# Substitutions in a minibinder against a Psychrobacillus HEAT repeat-containing protein

The target is a HEAT repeat-containing protein from Psychrobacillus: MGNNTIKTELPENYEELKKAANRTASWKSRYDAVVELGKYNHSQVKDILRTRLANDPVYKVQEAAFQSLLDFGEEAQLPKRKKFELVKGANKVFVRVKKSLPKDHTFEEFLTKLKRMRIDVYDTYEGDKGDEFKTWLENEWSNLK

The starting minibinder has 63 residues: QLPYYSASEYLRRAKYYESKGASAEDIEVVLDMIYQYEESGDKDPRLATAIDELLEEILEAVQ

Structure prediction before any mutation:
Amino acid sequence: MGNNTIKTELPENYEELKKAANRTASWKSRYDAVVELGKYNHSQVKDILRTRLANDPVYKVQEAAFQSLLDFGEEAQLPKRKKFELVKGANKVFVRVKKSLPKDHTFEEFLTKLKRMRIDVYDTYEGDKGDEFKTWLENEWSNLK
Amino acid sequence: QLPYYSASEYLRRAKYYESKGASAEDIEVVLDMIYQYEESGDKDPRLATAIDELLEEILEAVQ
Repeated sequence: MGNNTIKTELPENYEELKKAANRTASWKSRYDAVVELGKYNHSQVKDILRTRLANDPVYKVQEAAFQSLLDFGEEAQLPKRKKFELVKGANKVFVRVKKSLPKDHTFEEFLTKLKRMRIDVYDTYEGDKGDEFKTWLENEWSNLK
Repeated sequence: QLPYYSASEYLRRAKYYESKGASAEDIEVVLDMIYQYEESGDKDPRLATAIDELLEEILEAVQ
């Protein structure tokens, strides 16, 4: 129901939304900000949406930006979903995290440490894998040297 | 694309916040991220943004 009317002014909380849309640490914050920005057909908002559409590592955020631009009547093209190597060198990151922990650490300790050490990698794979993220990550972790 | 600082600029900020009483754990994490960023030749924009965000959180914590 909140999407029935598209305004043309800049939202009053524009600076807050701009910051949230660019927050590397939380794809959900970026997603929620993009959806809210999609209510305001303003040139500065469209600049943010085009940046997320082109460059966000999380496909769901790209899709939300794409939908908002379409709702504005803008020409936009949803990039092809990347299937492999979402983060270049991700395996090296996982190895680095593993080596920072005792040999007998648990998966939960690995998960927590990864989030702390490389929130950008965590964010990308959490957003891409959704509900399957922890299961996928645990499998990757079990195969690390 | 947002402009990004060099690894040495991020290092200078981290050392300043350390001198202002930032927690040793927070400083250890951000220094490790800065090291990884330096290894990329200051060319990993998502890592640079993550470093900047963590440095802002550290600054807020020491105020």

Every structure and every change in binding described here is computed rather than measured.

## Tryptophan in place of Leu47

The starting binder cannot be placed reliably on the target, so its Leu47, in helix 3, has no assignable contacts. Is tryptophan in place of Leu47 expected to be affinity-enhancing or affinity-reducing?

Prediction: Expected to be reducing. The mutant's placement is also uncertain, so contacts cannot explain the result. The starting design stays.

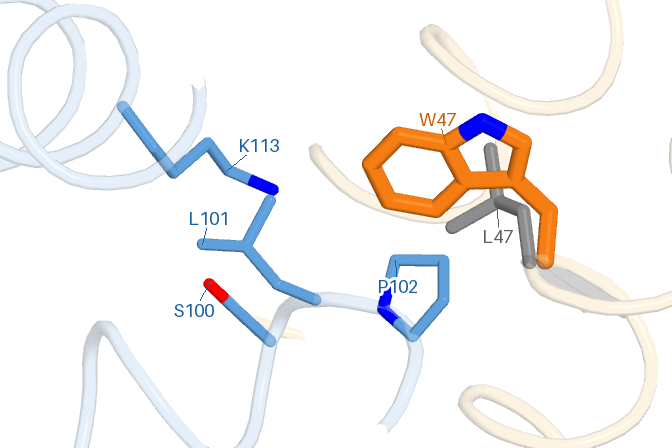
Tryptophan (orange) in place of binder Leu47 (gray, superimposed), with target Ser100, Leu101, Pro102 and Lys113 in blue. In every panel, a dashed line is a polar contact in that particular model; the text goes by what most predictions agree on, which may be fewer bonds.

## Glutamine in place of Asp32

The partners of binder Asp32, in helix 2, are likewise unknown. Does the mutant with glutamine here hold on to the target more tightly?

Prediction: Seemingly not; its grip loosens. The substitution removes a negative charge, but there is no dependable complex to show whether that is the cause. Asp32 is kept.

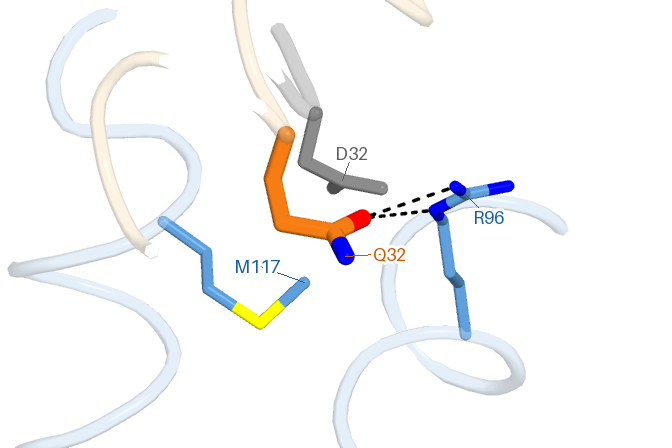
Glutamine in place of binder Asp32, with target Arg96 and Met117.

## Glycine in place of Arg46

Suppose glycine were introduced in place of binder Arg46, a helix 3 residue whose contacts are undefined in the starting design. What would happen to binding?

Prediction: It would probably weaken. Glycine tends to destabilize helices, though no trustworthy interface emerges to explain the loss. Arg46 stays.

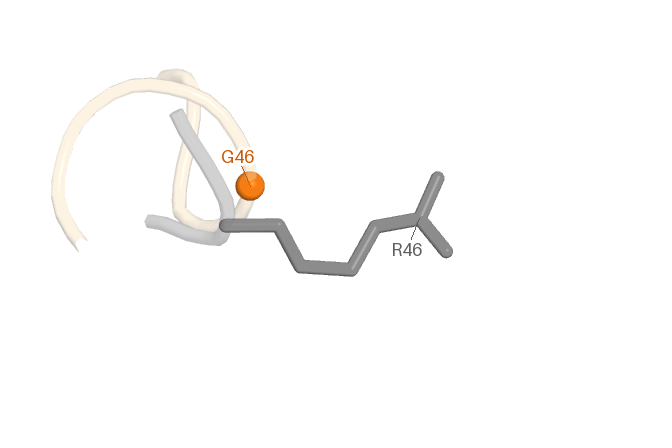
Glycine in place of binder Arg46, with the two designs superimposed and no target residue near enough to draw.

## Glutamate in place of Tyr35

Binder Tyr35 sits in helix 2, also without an identifiable partner. Is glutamate in its place harmful or helpful?

Prediction: Helpful, apparently, and by a large margin. The binder now takes up a well-defined position, with Glu35 forming a salt bridge to target Arg96. A carboxylate complements arginine's positive charge as neutral tyrosine cannot, which may anchor helix 2. This mutant becomes the best design so far.

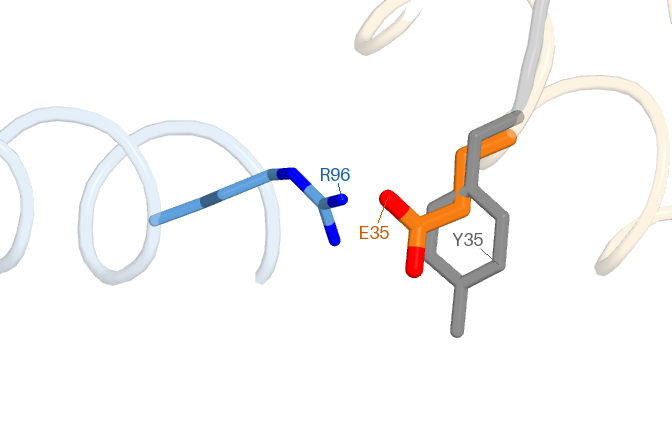
Glutamate in place of binder Tyr35, with target Arg96.

## Glutamate in place of Asp32

In the best design so far, binder Asp32 also forms a salt bridge with target Arg96. Is glutamate here expected to enhance or reduce affinity?

Prediction: Expected to reduce it sharply. The charge is unchanged, yet the binder's position becomes uncertain. Glutamate is one methylene longer, which suggests that the carboxylate's exact reach matters. Asp32 remains.

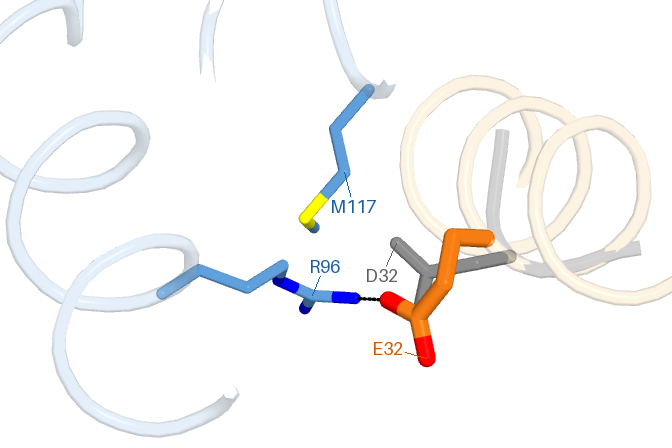
Glutamate in place of binder Asp32, with target Arg96 and Met117.

## Asparagine in place of Leu47

Binder Leu47 now rests against target Arg118. Does the mutant with asparagine here hold the target more tightly?

Prediction: Seemingly not; its grip loosens greatly, and no clear binding arrangement remains. Leucine probably lies along the hydrocarbon part of the arginine, a surface less suited to a polar amide. Leu47 is retained.

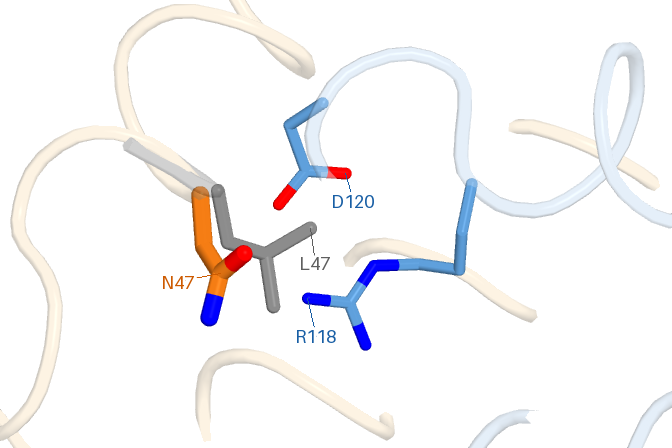
Asparagine in place of binder Leu47, overlaid on the earlier complex with target Arg118 and Asp120.

## Tyrosine in place of Arg46

Binder Arg46 lies against target Pro57. Suppose tyrosine took its place: what would happen to binding?

Prediction: It would probably weaken a great deal. Aromatic rings often stack well on proline, but this mutant cannot be positioned with confidence. Arginine's flexibility or charge may be what the site needs, and it stays.

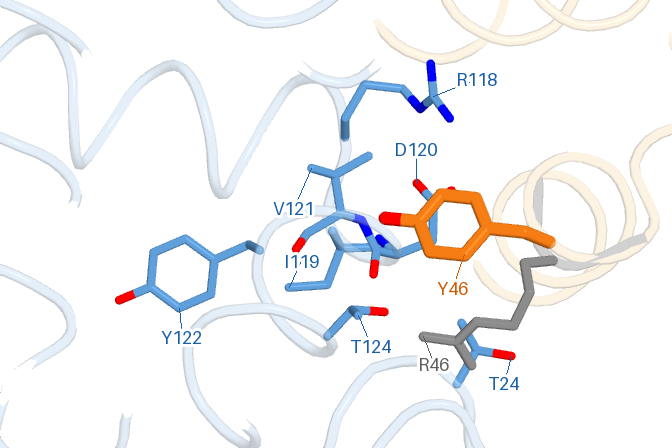
Tyrosine in place of binder Arg46, overlaid on the earlier complex near target Thr24, Arg118, Asp120 and Thr124.

## Serine in place of Asp32

Is serine in place of binder Asp32, a charge partner of target Arg96, harmful or helpful?

Prediction: Very harmful, apparently. The modelled complex loses its definition. Short, neutral serine cannot make a salt bridge, so taken with glutamine and glutamate, it suggests that both charge and length count. The substitution is dropped.

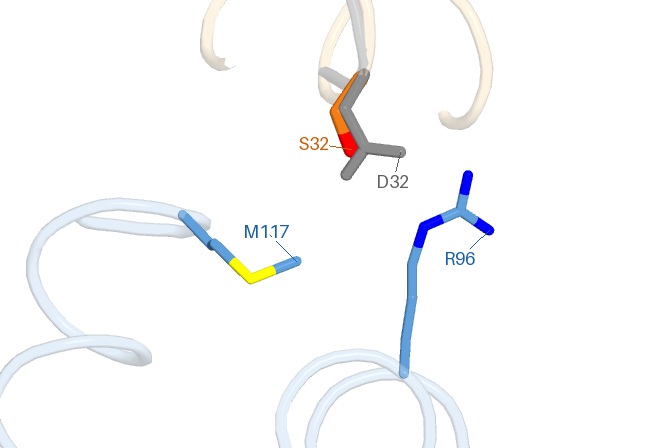
Serine in place of binder Asp32, overlaid on the earlier complex with target Arg96 and Met117.

## Isoleucine in place of Val29

Binder Val29, in helix 2, touches target Arg116. Is isoleucine here expected to be affinity-enhancing or affinity-reducing?

Prediction: Expected to be enhancing. Ile29 keeps that contact and also reaches target Met117, while binder Arg46 gains packing against target Asp120. The extra carbon plausibly fills space beside the methionine while preserving valine's branched, nonpolar character. Ile29 joins Glu35 in the best design so far.

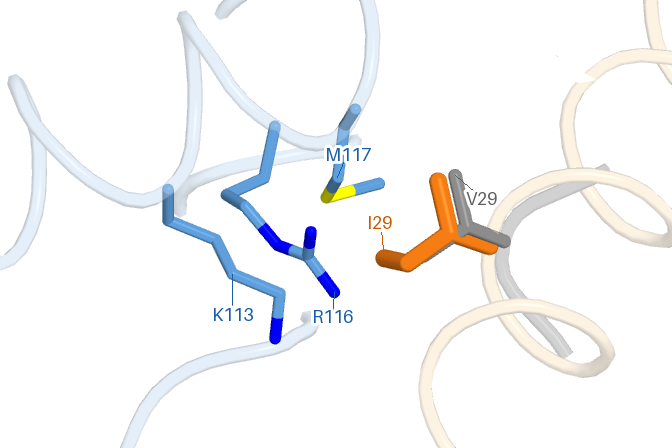
Isoleucine in place of binder Val29, with target Lys113, Arg116 and Met117.

## Glycine in place of Thr49

Binder Thr49, in helix 3, only grazes target Asn22 and Thr24. Does the glycine mutant hold on more tightly?

Prediction: Seemingly yes. Gly49 just brushes target Thr24, and binder Arg46 loses its packing on target Asp120 along with hydrogen bonds to that residue's backbone and to target Thr124. These losses do not explain the gain, though a smaller residue might let the helix settle more comfortably beside the target loop. Gly49 is carried forward with Ile29 and Glu35.

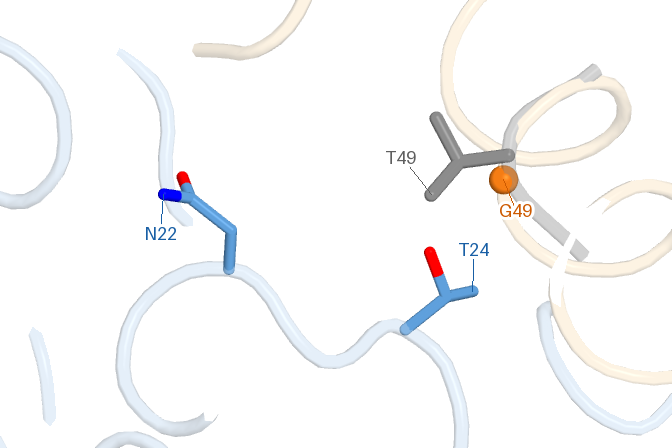
Glycine in place of binder Thr49, with target Asn22 and Thr24.

## Tyrosine in place of Leu47

Suppose tyrosine were introduced in place of binder Leu47, which leans on target Arg118. How would binding respond?

Prediction: It would probably weaken severely. The mutant has no dependable placement, perhaps because a large, flat ring fits poorly where leucine sits. That would agree with the earlier tryptophan result. Leucine stays.

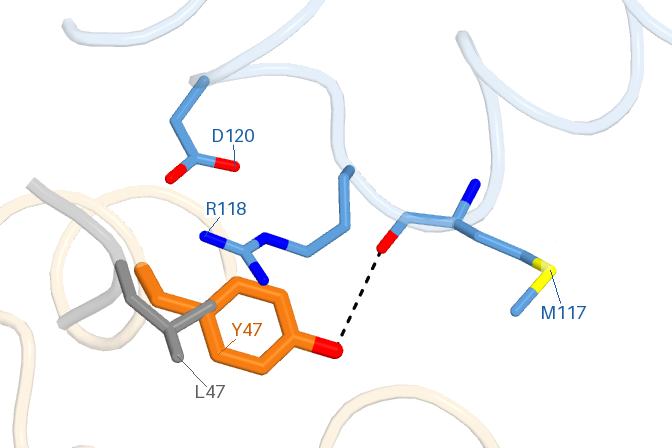
Tyrosine in place of binder Leu47, with target Met117, Arg118 and Asp120.

## Phenylalanine in place of Met33

Binder Met33, in helix 2, makes a nonpolar contact with target Met117. Is phenylalanine in its place harmful or helpful?

Prediction: Harmful, apparently, and strongly so. How the binder sits is no longer clear. Both side chains are hydrophobic, but methionine can bend around its neighbors, whereas a rigid ring may crowd them. Met33 is kept.

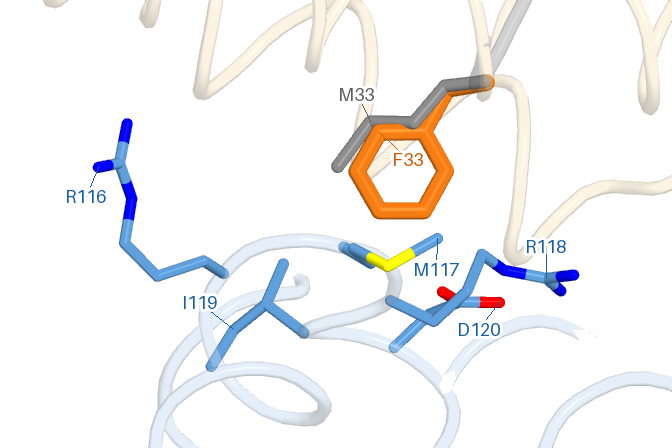
Phenylalanine in place of binder Met33, overlaid on the earlier complex with target Arg116 through Asp120.

## Phenylalanine in place of Glu53

Binder Glu53, in helix 3, nestles against target Arg23 and Thr24. It forms a salt bridge with that arginine and hydrogen bonds with the threonine's side chain and the backbone of target Thr24 and Ala25. Is phenylalanine here expected to enhance or reduce affinity?

Prediction: Expected to reduce it greatly. The ring meets target Ala25 and Ile119 but makes none of those polar bonds. Binder Glu35 also loses its salt bridge to target Arg96, and binder Gln36 its hydrogen bond to target Arg118. Added packing by binder Ile29 and Arg46 seems too little to compensate, so Glu53 stays.

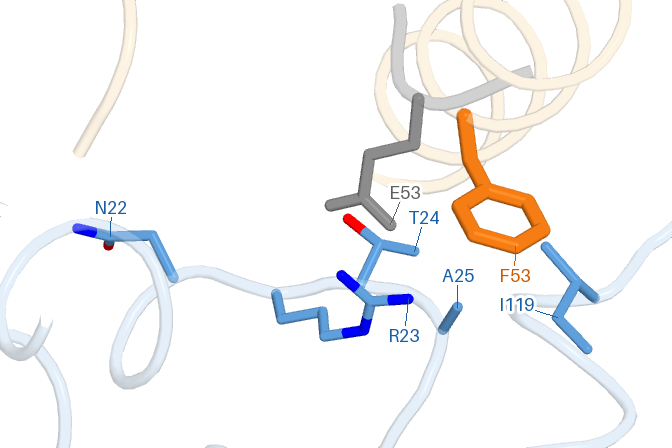
Phenylalanine in place of binder Glu53, with target Asn22 through Ala25 and Ile119.

## Phenylalanine in place of Asp32

Binder Asp32 still pairs with target Arg96. Does the mutant with phenylalanine here grip the target more tightly?

Prediction: Seemingly not; its hold is far looser. Phe32 lies against target Arg96 and Met117, but the salt bridge is gone and binder Gln36 no longer rests on that arginine. Nonpolar contact appears to be a poor trade for a well-placed charge. Aspartate remains.

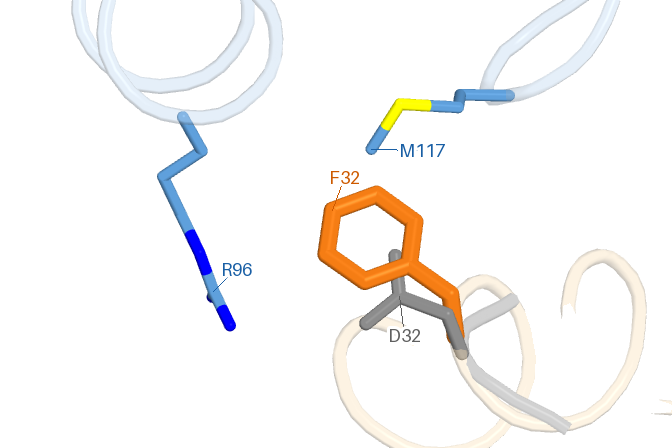
Phenylalanine in place of binder Asp32, with target Arg96 and Met117.

## Tyrosine in place of Glu53

Suppose tyrosine were put in place of binder Glu53, which bonds to the target loop from Arg23 to Ala25. What would happen to binding?

Prediction: It would probably become much weaker. Tyr53 touches target Ala25 and Ile119, and its hydroxyl recovers none of glutamate's bonds. Salt bridges from binder Glu25 to target Arg116 and from binder Glu56 to target Lys19 also disappear. The loop seems to prefer a carboxylate to either ring, and Glu53 is retained.

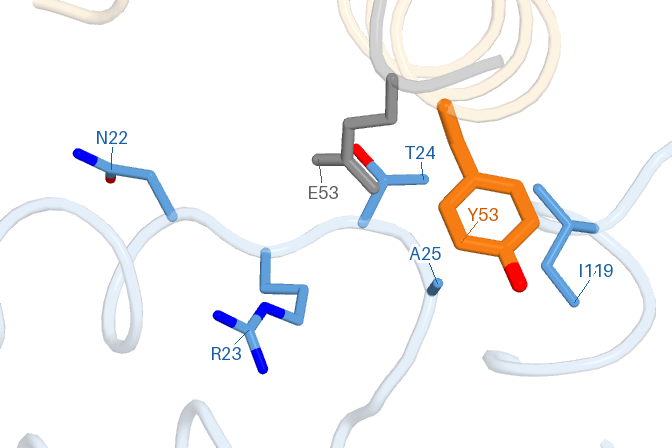
Tyrosine in place of binder Glu53, with target Asn22 through Ala25 and Ile119.

## Aspartate in place of Leu47

Binder Leu47 contacts the target's positively charged Arg118. Is aspartate in its place harmful or helpful?

Prediction: Highly harmful, apparently. Despite the chance of a charge pair, no reliable complex results. Aspartate gives up leucine's nonpolar surface, as asparagine does, and may also be repelled by target Asp120. Leu47 stays.

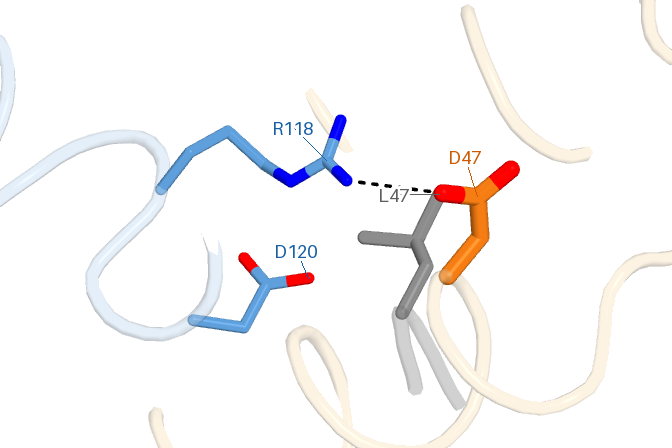
Aspartate in place of binder Leu47, with target Arg118 and Asp120.

## Aspartate in place of Arg46

Is aspartate in place of binder Arg46, the neighbor of target Pro57, expected to be affinity-enhancing or affinity-reducing?

Prediction: Expected to be strongly reducing, with the binder's position left in doubt. The target's nearby Asp120 and Asp123 may repel another acid. Since glycine and tyrosine also fare worse, losing the long, positive side chain probably matters in itself. Arg46 is kept.

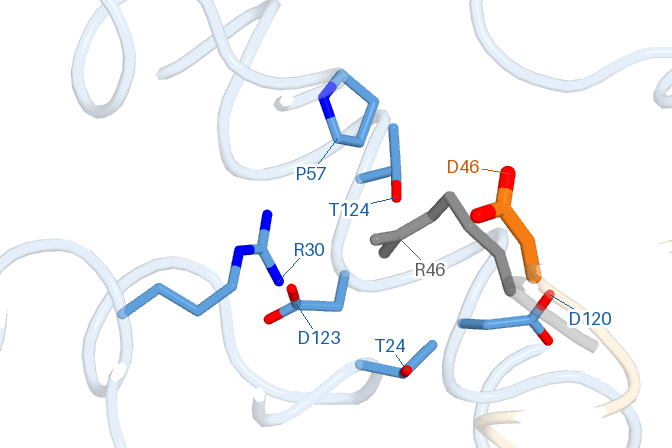
Aspartate in place of binder Arg46, with target residues including Pro57, Asp120, Asp123 and Thr124.

## Arginine in place of Glu56

Binder Glu56, in helix 3, forms a salt bridge with target Lys19. Does the arginine mutant hold on to the target more tightly?

Prediction: Seemingly not; its grip loosens considerably. Arg56 finds no lasting partner, probably because the substitution turns attraction to the lysine into repulsion. Binder Ile29 and Arg46 gain contacts, but binder Glu25, Glu35 and Gln36 lose their polar links to target Arg116, Arg96 and Arg118, respectively. Glu56 stays.

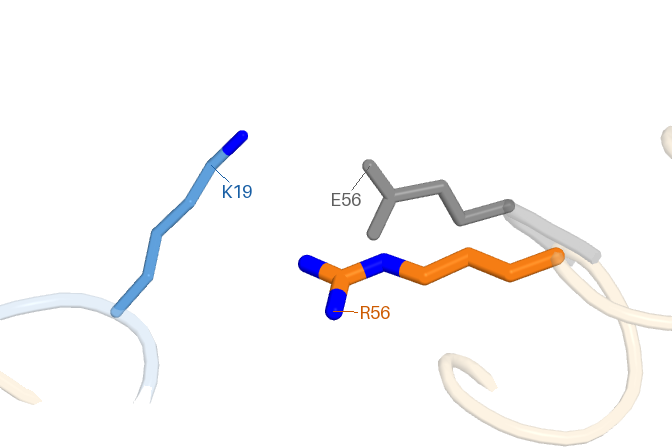
Arginine in place of binder Glu56, with target Lys19.

## The best design overall

The best design has isoleucine in place of Val29, glutamate in place of Tyr35 and glycine in place of Thr49. It is predicted to bind far better than the starting design, through a confidently modelled interface.

Its sequence is: QLPYYSASEYLRRAKYYESKGASAEDIEIVLDMIEQYEESGDKDPRLAGAIDELLEEILEAVQ

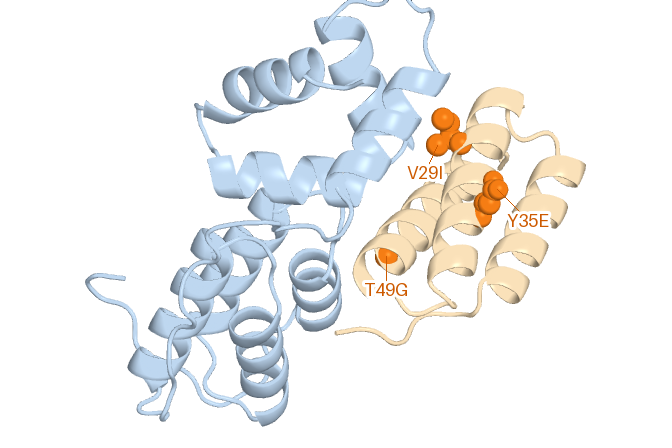
The whole complex, with the target pale blue, the binder pale orange and the substituted binder positions 29, 35 and 49 as orange spheres.

## What does this target want from a binder?

The predictions favor acidic side chains on binder helices 2 and 3, facing the target's basic residues. Binder Asp32 and Glu35 pair with target Arg96, binder Glu56 with target Lys19, and binder Glu53 with target Arg23 and the adjoining loop. Binder Glu25 and Asp26 also pair with target Arg116, though no mutant tests them.

Among these charges, the predictions favor closely fitted, nonaromatic side chains: binder Ile29 and Met33 against target Met117, binder Leu47 against target Arg118, and the long, positive binder Arg46 beside target Pro57. At binder position 49, glycine is preferred to threonine for reasons that remain unclear.

The computed results argue against aromatic rings at binder positions 32, 33, 46, 47 and 53, small polar residues at 47, glycine at 46, and charge reversal at 46 or 56. Negative charge seems to help only where it is precisely placed, since even glutamate in place of Asp32 is predicted to be very costly.